# Design review: a minibinder for a DUF6922 domain-containing protein

The target was a DUF6922 domain-containing protein from the Parcubacteria group.

Target sequence: MKHMRKIPQKLQPFLWSKNVRELDLKRDKNYIIPQILAFGSLKEIKWLLKVYGKSKTRKVFLENPQPIFTASLLHFVKNFVLDIRRKEIDEKKYLTNIIGTAR

Starting binder sequence: SKVEKLKEEAEELIKETKKVVEKLKEVGEKKNVDVSFKYNAAMENLKEIEEMVKELDDEEPIKHMSDGAKGIGEKSEIIIKRLEKYAQ

Structure prediction before any mutation:
């Protein structure tokens, strides 16, 4: 990771479970990456990819499924953002079970 | 062409999704819950998706943009339902 070791305070709304000042990019990657992929805009996702690189972001996404995606968002993140086309994922591990998932 | 049809469908989906995001803002105001960061993030993301749809010339990336717009709408609807059920 480059000189961006400090997480910008503007990311706090996407990282609501922890104080951003107490987060560490390396130690907390398994929290930060899924949160930004699921809840960030393309702007925050671009920041994420700049900091971690696409390869590490893919690895964390694949190894740490969190049930925080809708089906459409999951497909967008997997296929467009991360370009993971050759690996099947167990979508159930990524999908939120919250009432009112839209179609 | 098929690309043009997919762009038209994506643009229509984006337009409909903006209505859902506006509803999120309205429900937040009604329930006295500040949803401004969620509203702004959703609208900014839809703007970027809309810009990419205009520049794309291949079917598959355009279909991915529609997935992105659908995802934003789905997240917004989840928040709306939580606010209607549990807020205030």
């Amino acid at each position: 990771m480059k000189h961006m070791r400090k997480i910008p305070q503007k990311l706090q709304p996407f990282l609501w479970s922890k104080n951003v000042r107490e987060l560490d990019l390396k130690r907390d990657k398994n929290y930060i990456i899924p949160q930004i992929l699921a809840f960030g805009s393309l702007k925050e996702i671009k920041w994420l990819l700049k900091v971690y690189g696409k390869s590490k972001t893919r690895k964390v996404f694949l190894e740490n499924p969190q049930p925080i995606f809708t089906a459409s968002l999951l497909h967008f993140v997997k296929n467009f953002v991360l370009d993971i086309r050759r690996k099947e994922i167990d979508e159930k591990k990524y999908l939120t079970n919250i009432i009112g998932t839209a179609r | 062409s098929k690309v043009e049809k997919l762009k038209e469908e994506a643009e229509e989906l984006i337009k409909e999704t903006k209505k859902v995001v506006e509803k999120l803002k309205e429900v937040g105001e009604k329930k006295n819950v500040d949803v401004s960061f969620k509203y702004n993030a959703a609208m900014e993301n839809l703007k970027e998706i809309e810009e990419m749809v205009k520049e794309l010339d291949d079917e598959e990336p355009i279909k991915h943009m529609s997935d992105g717009a659908k995802g934003i709408g789905e997240k917004s609807e989840i928040i709306i339902k939580r606010l209607e059920k549990y807020a205030q």

All structures and outcomes here were computed rather than measured, and real binding may differ.

## Step 1: N45Y and E74L

In the starting binder, the first baseline, N45 on helix 2 lay against target S41 and hydrogen-bonded to the backbone of target L42. Binder E74 on helix 3 hydrogen-bonded to target T70 and S72. In the presence of N45Y and E74L, predicted binding appeared greatly diminished.

The variant could not be placed reliably on the target. Losing polar contacts on both helices was a plausible cause, although neither mutation was isolated.

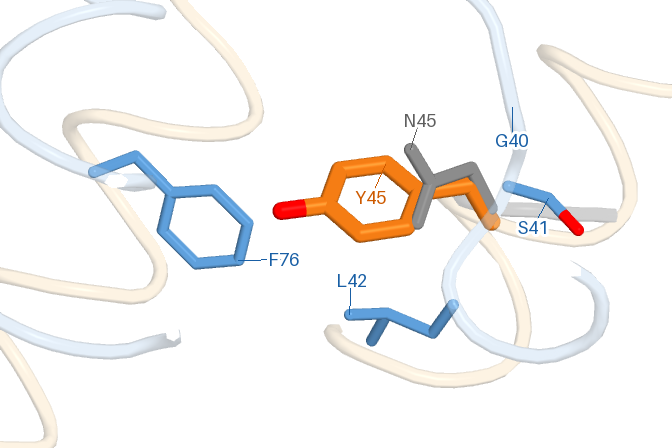
N45Y overlaid on the baseline pose, with the old side chain gray, the new one orange and target G40, S41, L42 and F76 blue. Throughout, dashed lines are the polar contacts of just the one model drawn; the text counts only contacts that most of the models share.

## Step 2: K75F

Binder K75 on helix 3 hydrogen-bonded to the backbone of target A38 and rested on target L73. The call for K75F was that predicted binding went sharply down.

No dependable binding arrangement emerged. Phenylalanine has no side-chain donor for a backbone carbonyl, and its rigid ring probably fitted poorly where lysine could bend.

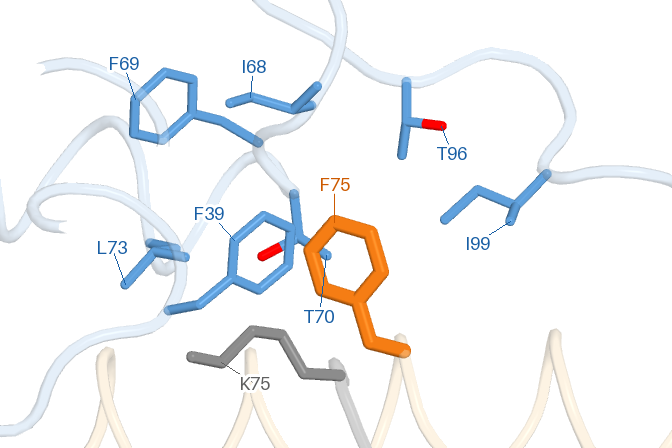
K75F among target F39, I68, F69, T70, L73, T96 and I99.

## Step 3: K70Q and K85G

On binder helix 3, K70 grazed target S72, while K85 had no lasting target contact. K70Q with K85G was flagged as probably indistinguishable from the baseline in predicted binding.

Binder Q70 settled against target S72, and G85 stayed out of contact. Neither lysine seemed important, and the mutations were not kept.

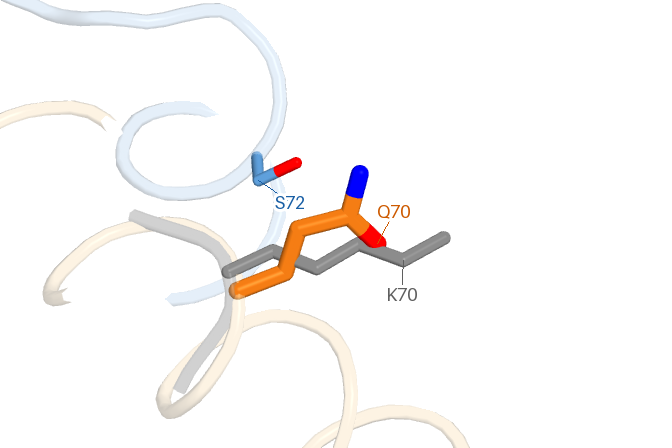
K70Q beside target S72.

## Step 4: F37V and E77T

Binder F37 on helix 2 leaned on target P13 and F14, whereas E77 on helix 3 had no regular partner. With F37V and E77T applied, modelled binding was roughly maintained.

The smaller V37 reached target P13 but not F14, and T77 remained unengaged. The aromatic contact therefore looked dispensable. The baseline stayed unchanged.

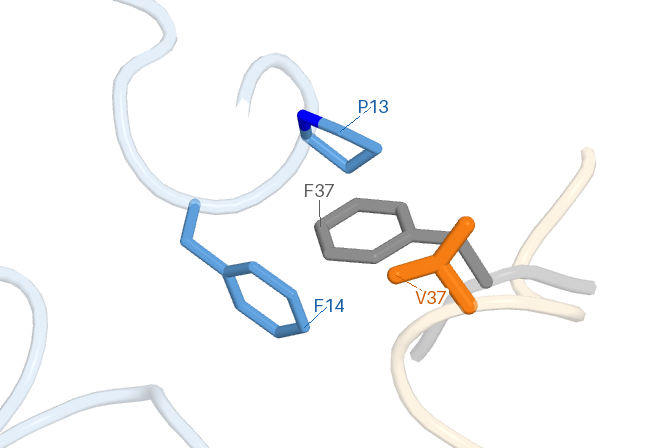
F37V beside target P13 and F14.

## Step 5: E74W and R82M

Both mutations fell on binder helix 3, where E74 bonded to target T70 and S72 and R82 made no consistent contact. In the E74W and R82M variant, the predicted association was much weaker than in the baseline.

The binder's placement became uncertain. Tryptophan probably could not replace a carboxylate as a partner for the two target hydroxyls, though R82M may have contributed.

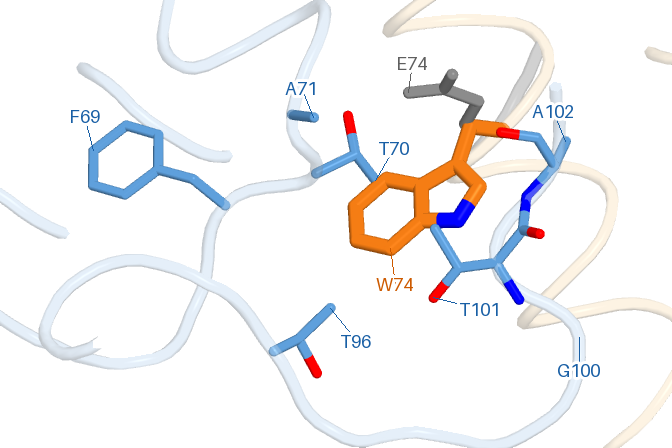
E74W overlaid on the baseline pose, with target F69, T70, A71, T96 and G100 to A102.

## Step 6: G68R and E74R

Binder G68 on helix 3 only brushed target F76, while E74 engaged target T70 and S72. In the presence of G68R and E74R, computed binding appeared severely diminished.

No trustworthy complex resulted. Arginine at 68 may have crowded target F76, and arginine at 74 exchanged a hydrogen-bond acceptor for a donor of opposite charge. Either could have caused the loss.

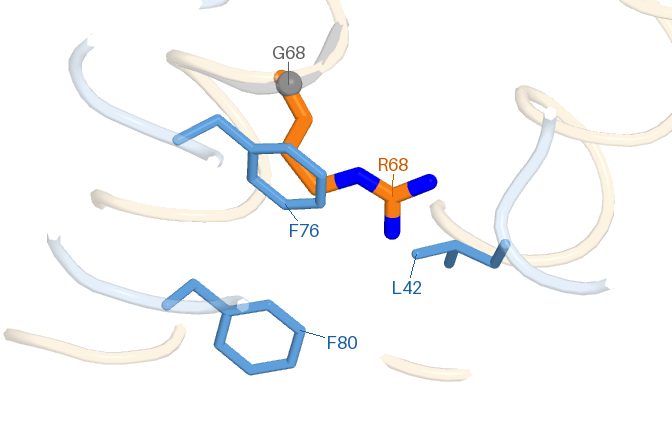
G68R overlaid on the baseline pose, with target L42, F76 and F80.

## Step 7: E74F and R82H

This step again replaced binder E74, the partner of target T70 and S72, along with the unengaged binder R82. For E74F and R82H, the call was a steep drop in predicted binding.

The model was too uncertain to show new contacts. As with tryptophan, an aromatic ring seemed ill suited to this polar patch, although position 82 had again changed too.

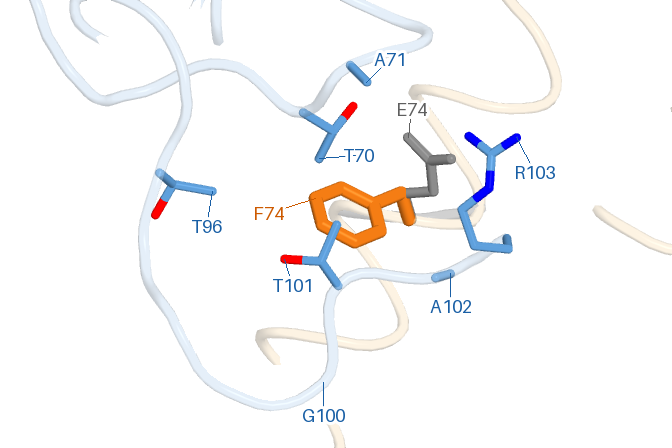
E74F overlaid on the baseline pose, with target T70, A71, T96 and G100 to R103.

## Step 8: N45D and E60A

Binder N45 touched target S41 and bonded to the backbone of target L42, while E60 on helix 3 had no stable contact. N45D with E60A was flagged as probably far tighter than the baseline in the prediction, and both were carried forward.

Binder D45 kept those contacts and also lay against target L42. Elsewhere, binder K38 met target R103 and binder I78 met target I99, while F37 left target P13. Target L42 sits at the start of a helix, where exposed backbone NH groups tend to favor a negative charge. That could explain a gain from aspartate, but its effect was not separated from that of E60A.

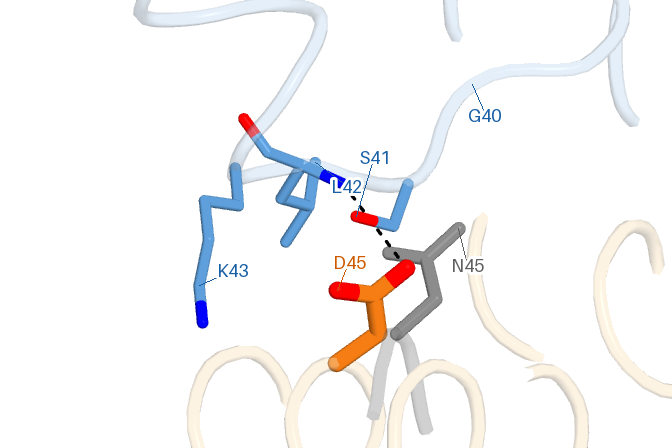
N45D beside target G40, S41, L42 and K43.

## Step 9: E48M and I79F

In the new baseline, binder E48 on helix 2 rested on target L42 and formed a salt bridge with target K46. Binder I79 on helix 3 had no persistent contact. With E48M and I79F applied, binding was expected to be reduced.

Binder M48 still touched target L42 but lacked the salt bridge, and F79 gained no contact. Binder K38 and M52 also parted from target R103 and F80, respectively. The lost charge pair was a likely cause, though F79 might have disturbed the binder's own packing.

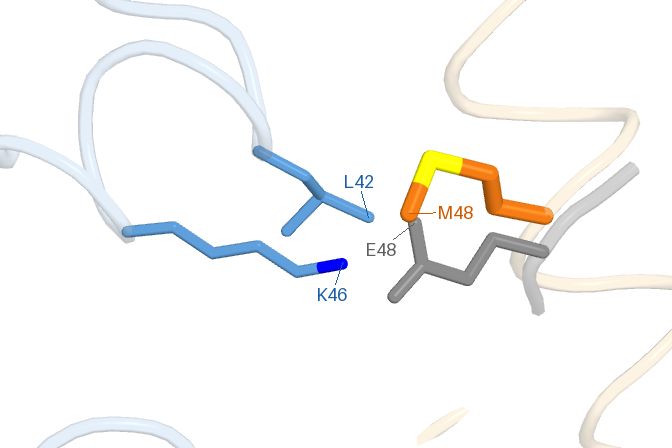
E48M beside target L42 and K46.

## Step 10: G71L

Binder G71 on helix 3 made only glancing contact with target S72 and L73. In the G71L variant, modelled binding was far weaker than in the baseline.

The binder found no well-defined position. The helix probably passed too close to the target here to admit a leucine.

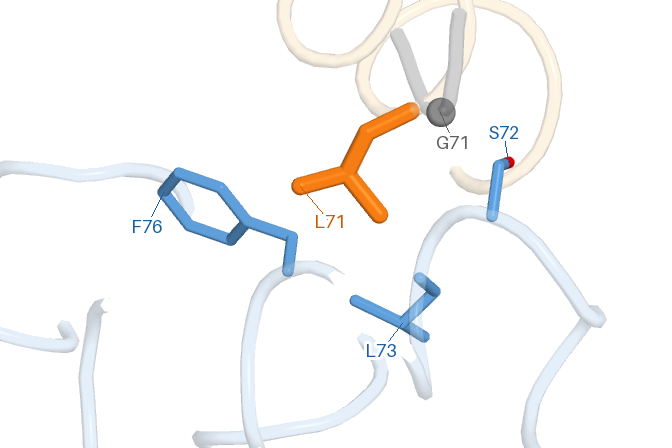
G71L facing target S72, L73 and F76.

## Step 11: M65F and R82V

On binder helix 3, M65 lay against target F80, and R82 now skimmed the target's tail from G100 to R103. In the presence of M65F and R82V, predicted binding appeared greatly diminished.

Binder F65 still met target F80, but V82 had no steady hold on the tail. Binder K38 lost target R103, and binder M52 lost target F80. The ring may have displaced M52, or valine may have been too short to reach the tail.

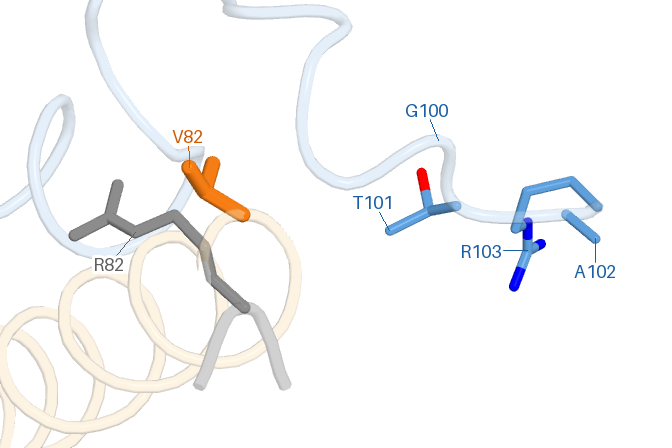
R82V near target G100, T101, A102 and R103.

## Step 12: E44F and D45L

On binder helix 2, E44 no longer held its original salt bridge to target K43, while D45 touched target S41 and L42 and bonded to the latter's backbone. The call for E44F and D45L was that computed binding fell sharply.

No reliable arrangement remained. Leucine's side chain cannot accept that hydrogen bond, which offered the simplest explanation, although the added ring at 44 could also have interfered.

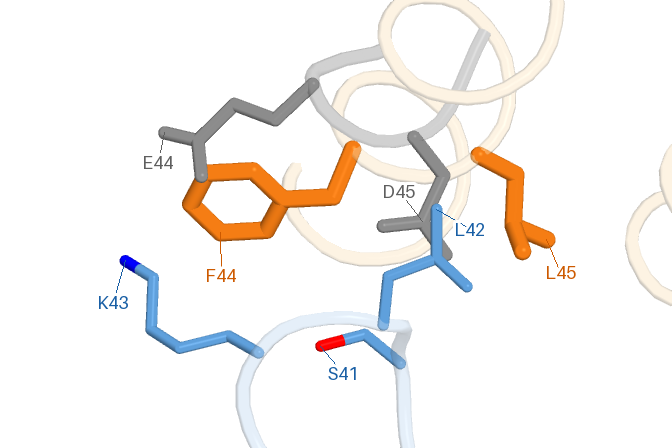
D45L and E44F overlaid on the baseline pose, with target S41, L42 and K43.

## Step 13: G71A

Binder G71, lacking a side chain, still scarcely reached target S72 and L73. G71A was flagged as probably tighter than the baseline in modelled binding, and it was carried forward.

Binder A71 nestled against both residues. Binder K75 recovered its contacts with target L73 and the backbone of target A38, while I78 lost target I99. A methyl group apparently filled a gap too small for leucine.

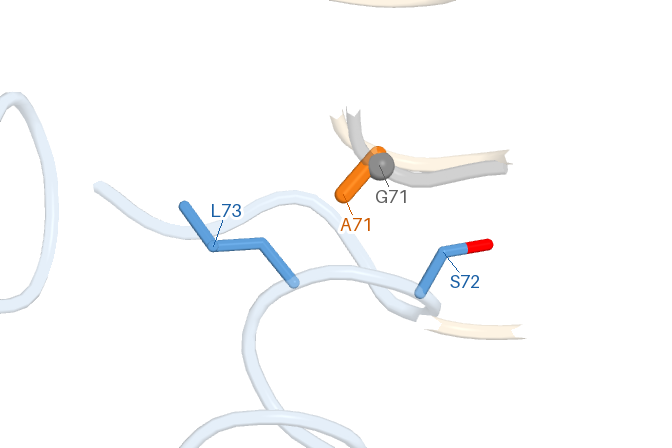
G71A facing target S72 and L73.

## Step 14: M52F and A71I

Binder M52 on helix 2 touched target F80, and A71 fitted against target S72 and L73. With M52F and A71I applied, predicted binding was heavily reduced.

The complex lost its defined geometry. Given the result with leucine, crowding by isoleucine at 71 was the likelier cause, though M52F was not tested alone.

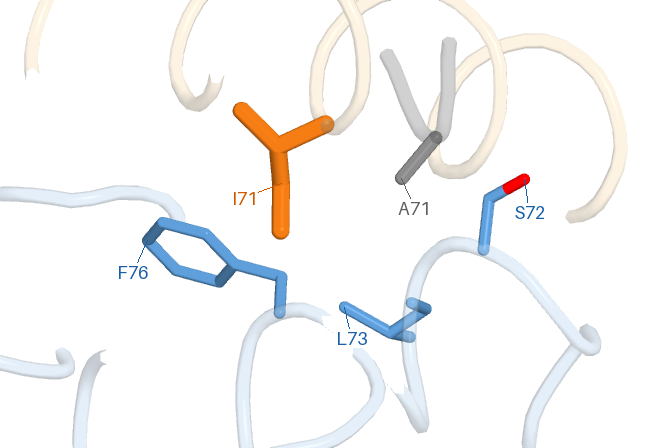
A71I facing target S72, L73 and F76.

## Step 15: H64D and M65L

On binder helix 3, H64 lay against target N79 and F80, and M65 also touched target F80. In the H64D and M65L variant, the predicted association was stronger than in the baseline, and both mutations were kept.

The new residues preserved those contacts, and D64 added a salt bridge to target R85. Binder P61, D67 and I78 picked up target F80, S72 and I99, respectively. The charge pair plausibly helped, and leucine may have suited the space beside target F80, but their shares were unresolved.

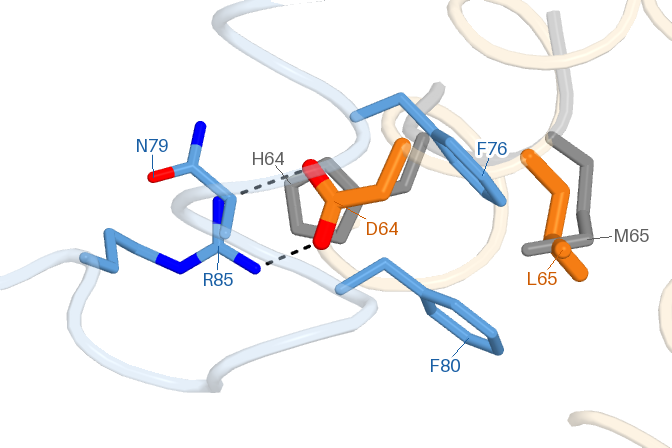
H64D and M65L near target F76, N79, F80 and R85.

## Step 16: A60L and E74K

Binder A60 lightly brushed target R85, and E74 retained its hydrogen bond to target T70. In the presence of A60L and E74K, modelled binding appeared drastically diminished.

The binder could not be positioned with confidence. Lysine cannot accept a hydrogen bond as glutamate does, which fitted the other losses at 74, though added bulk at 60 may also have mattered.

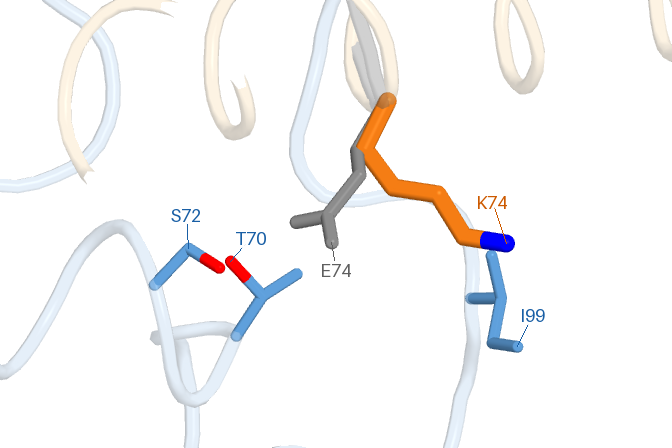
E74K overlaid on the baseline pose, with target T70, S72 and I99.

## Step 17: M52Y

Binder M52 still rested on target F80. The call for M52Y was that predicted binding stayed about flat.

Tyrosine kept that contact, while binder I78 and R82 slipped off target I99 and G100. Position 52 seemed to have room for a ring without profiting from it, and the mutation was not kept.

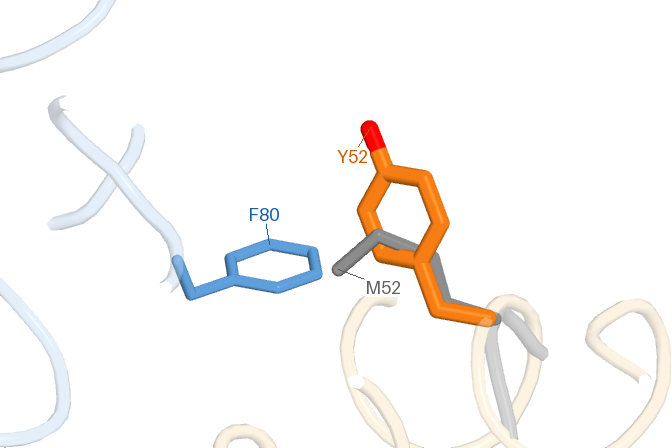
M52Y beside target F80.

## Step 18: D45Q and D67Y

Binder D45 touched target S41 and L42 and held its backbone hydrogen bond, while D67 on helix 3 lay against target S72 and F76. D45Q with D67Y was flagged as probably looser than the baseline in the prediction.

Binder Q45 stayed against both partners but lost the hydrogen bond. Binder Y67 kept target S72 and traded target F76 for H75, and R82 no longer rested on target G100. A longer, neutral side chain probably suited the start of the target helix less well, although Y67 could have shared the blame.

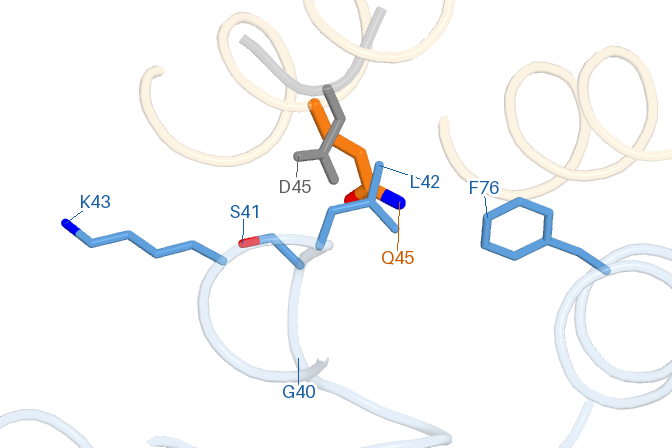
D45Q near target G40, S41, L42, K43 and F76.

## The design with N45D, E60A, H64D, M65L and G71A

The best design was the baseline from step 15. Its interface was modelled with confidence, and its predicted binding was far better than that of the starting binder.

Final sequence: SKVEKLKEEAEELIKETKKVVEKLKEVGEKKNVDVSFKYNAAMEDLKEIEEMVKELDDEAPIKDLSDGAKAIGEKSEIIIKRLEKYAQ

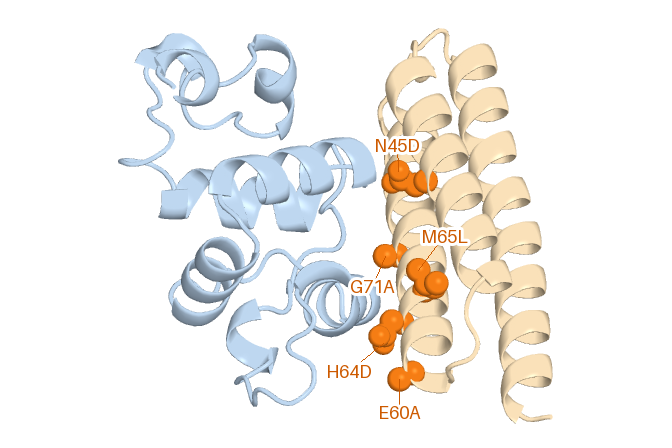
The whole final complex, with the target pale blue, the binder pale orange and side chains that differ from the start as orange spheres.

## What the predictions favored

On binder helix 2, the predictions favored aspartate at 45 for the backbone of target L42, and glutamate at 48 for target K46. Around target F80, they favored binder L65 and either methionine or tyrosine at 52, with binder D64 pairing with target R85. Apart from position 52, these preferences came from paired mutations.

Further along binder helix 3, single mutations gave the clearest evidence: alanine at 71 against target S72 and L73, and lysine rather than phenylalanine at 75 for the backbone of target A38. Glutamate at 74, facing target T70, also looked important, since every replacement accompanied a large predicted loss, although none was tried alone.

Binder positions 37, 70, 77 and 85 tolerated the changes tried. The predictions argued against anything as bulky as leucine at 71 and, less conclusively, against arginine at 68, phenylalanine at 65 and replacing R82. Most consistently, they disfavored designs that traded the polar side chains at 45, 48, 74 or 75 for hydrophobic ones.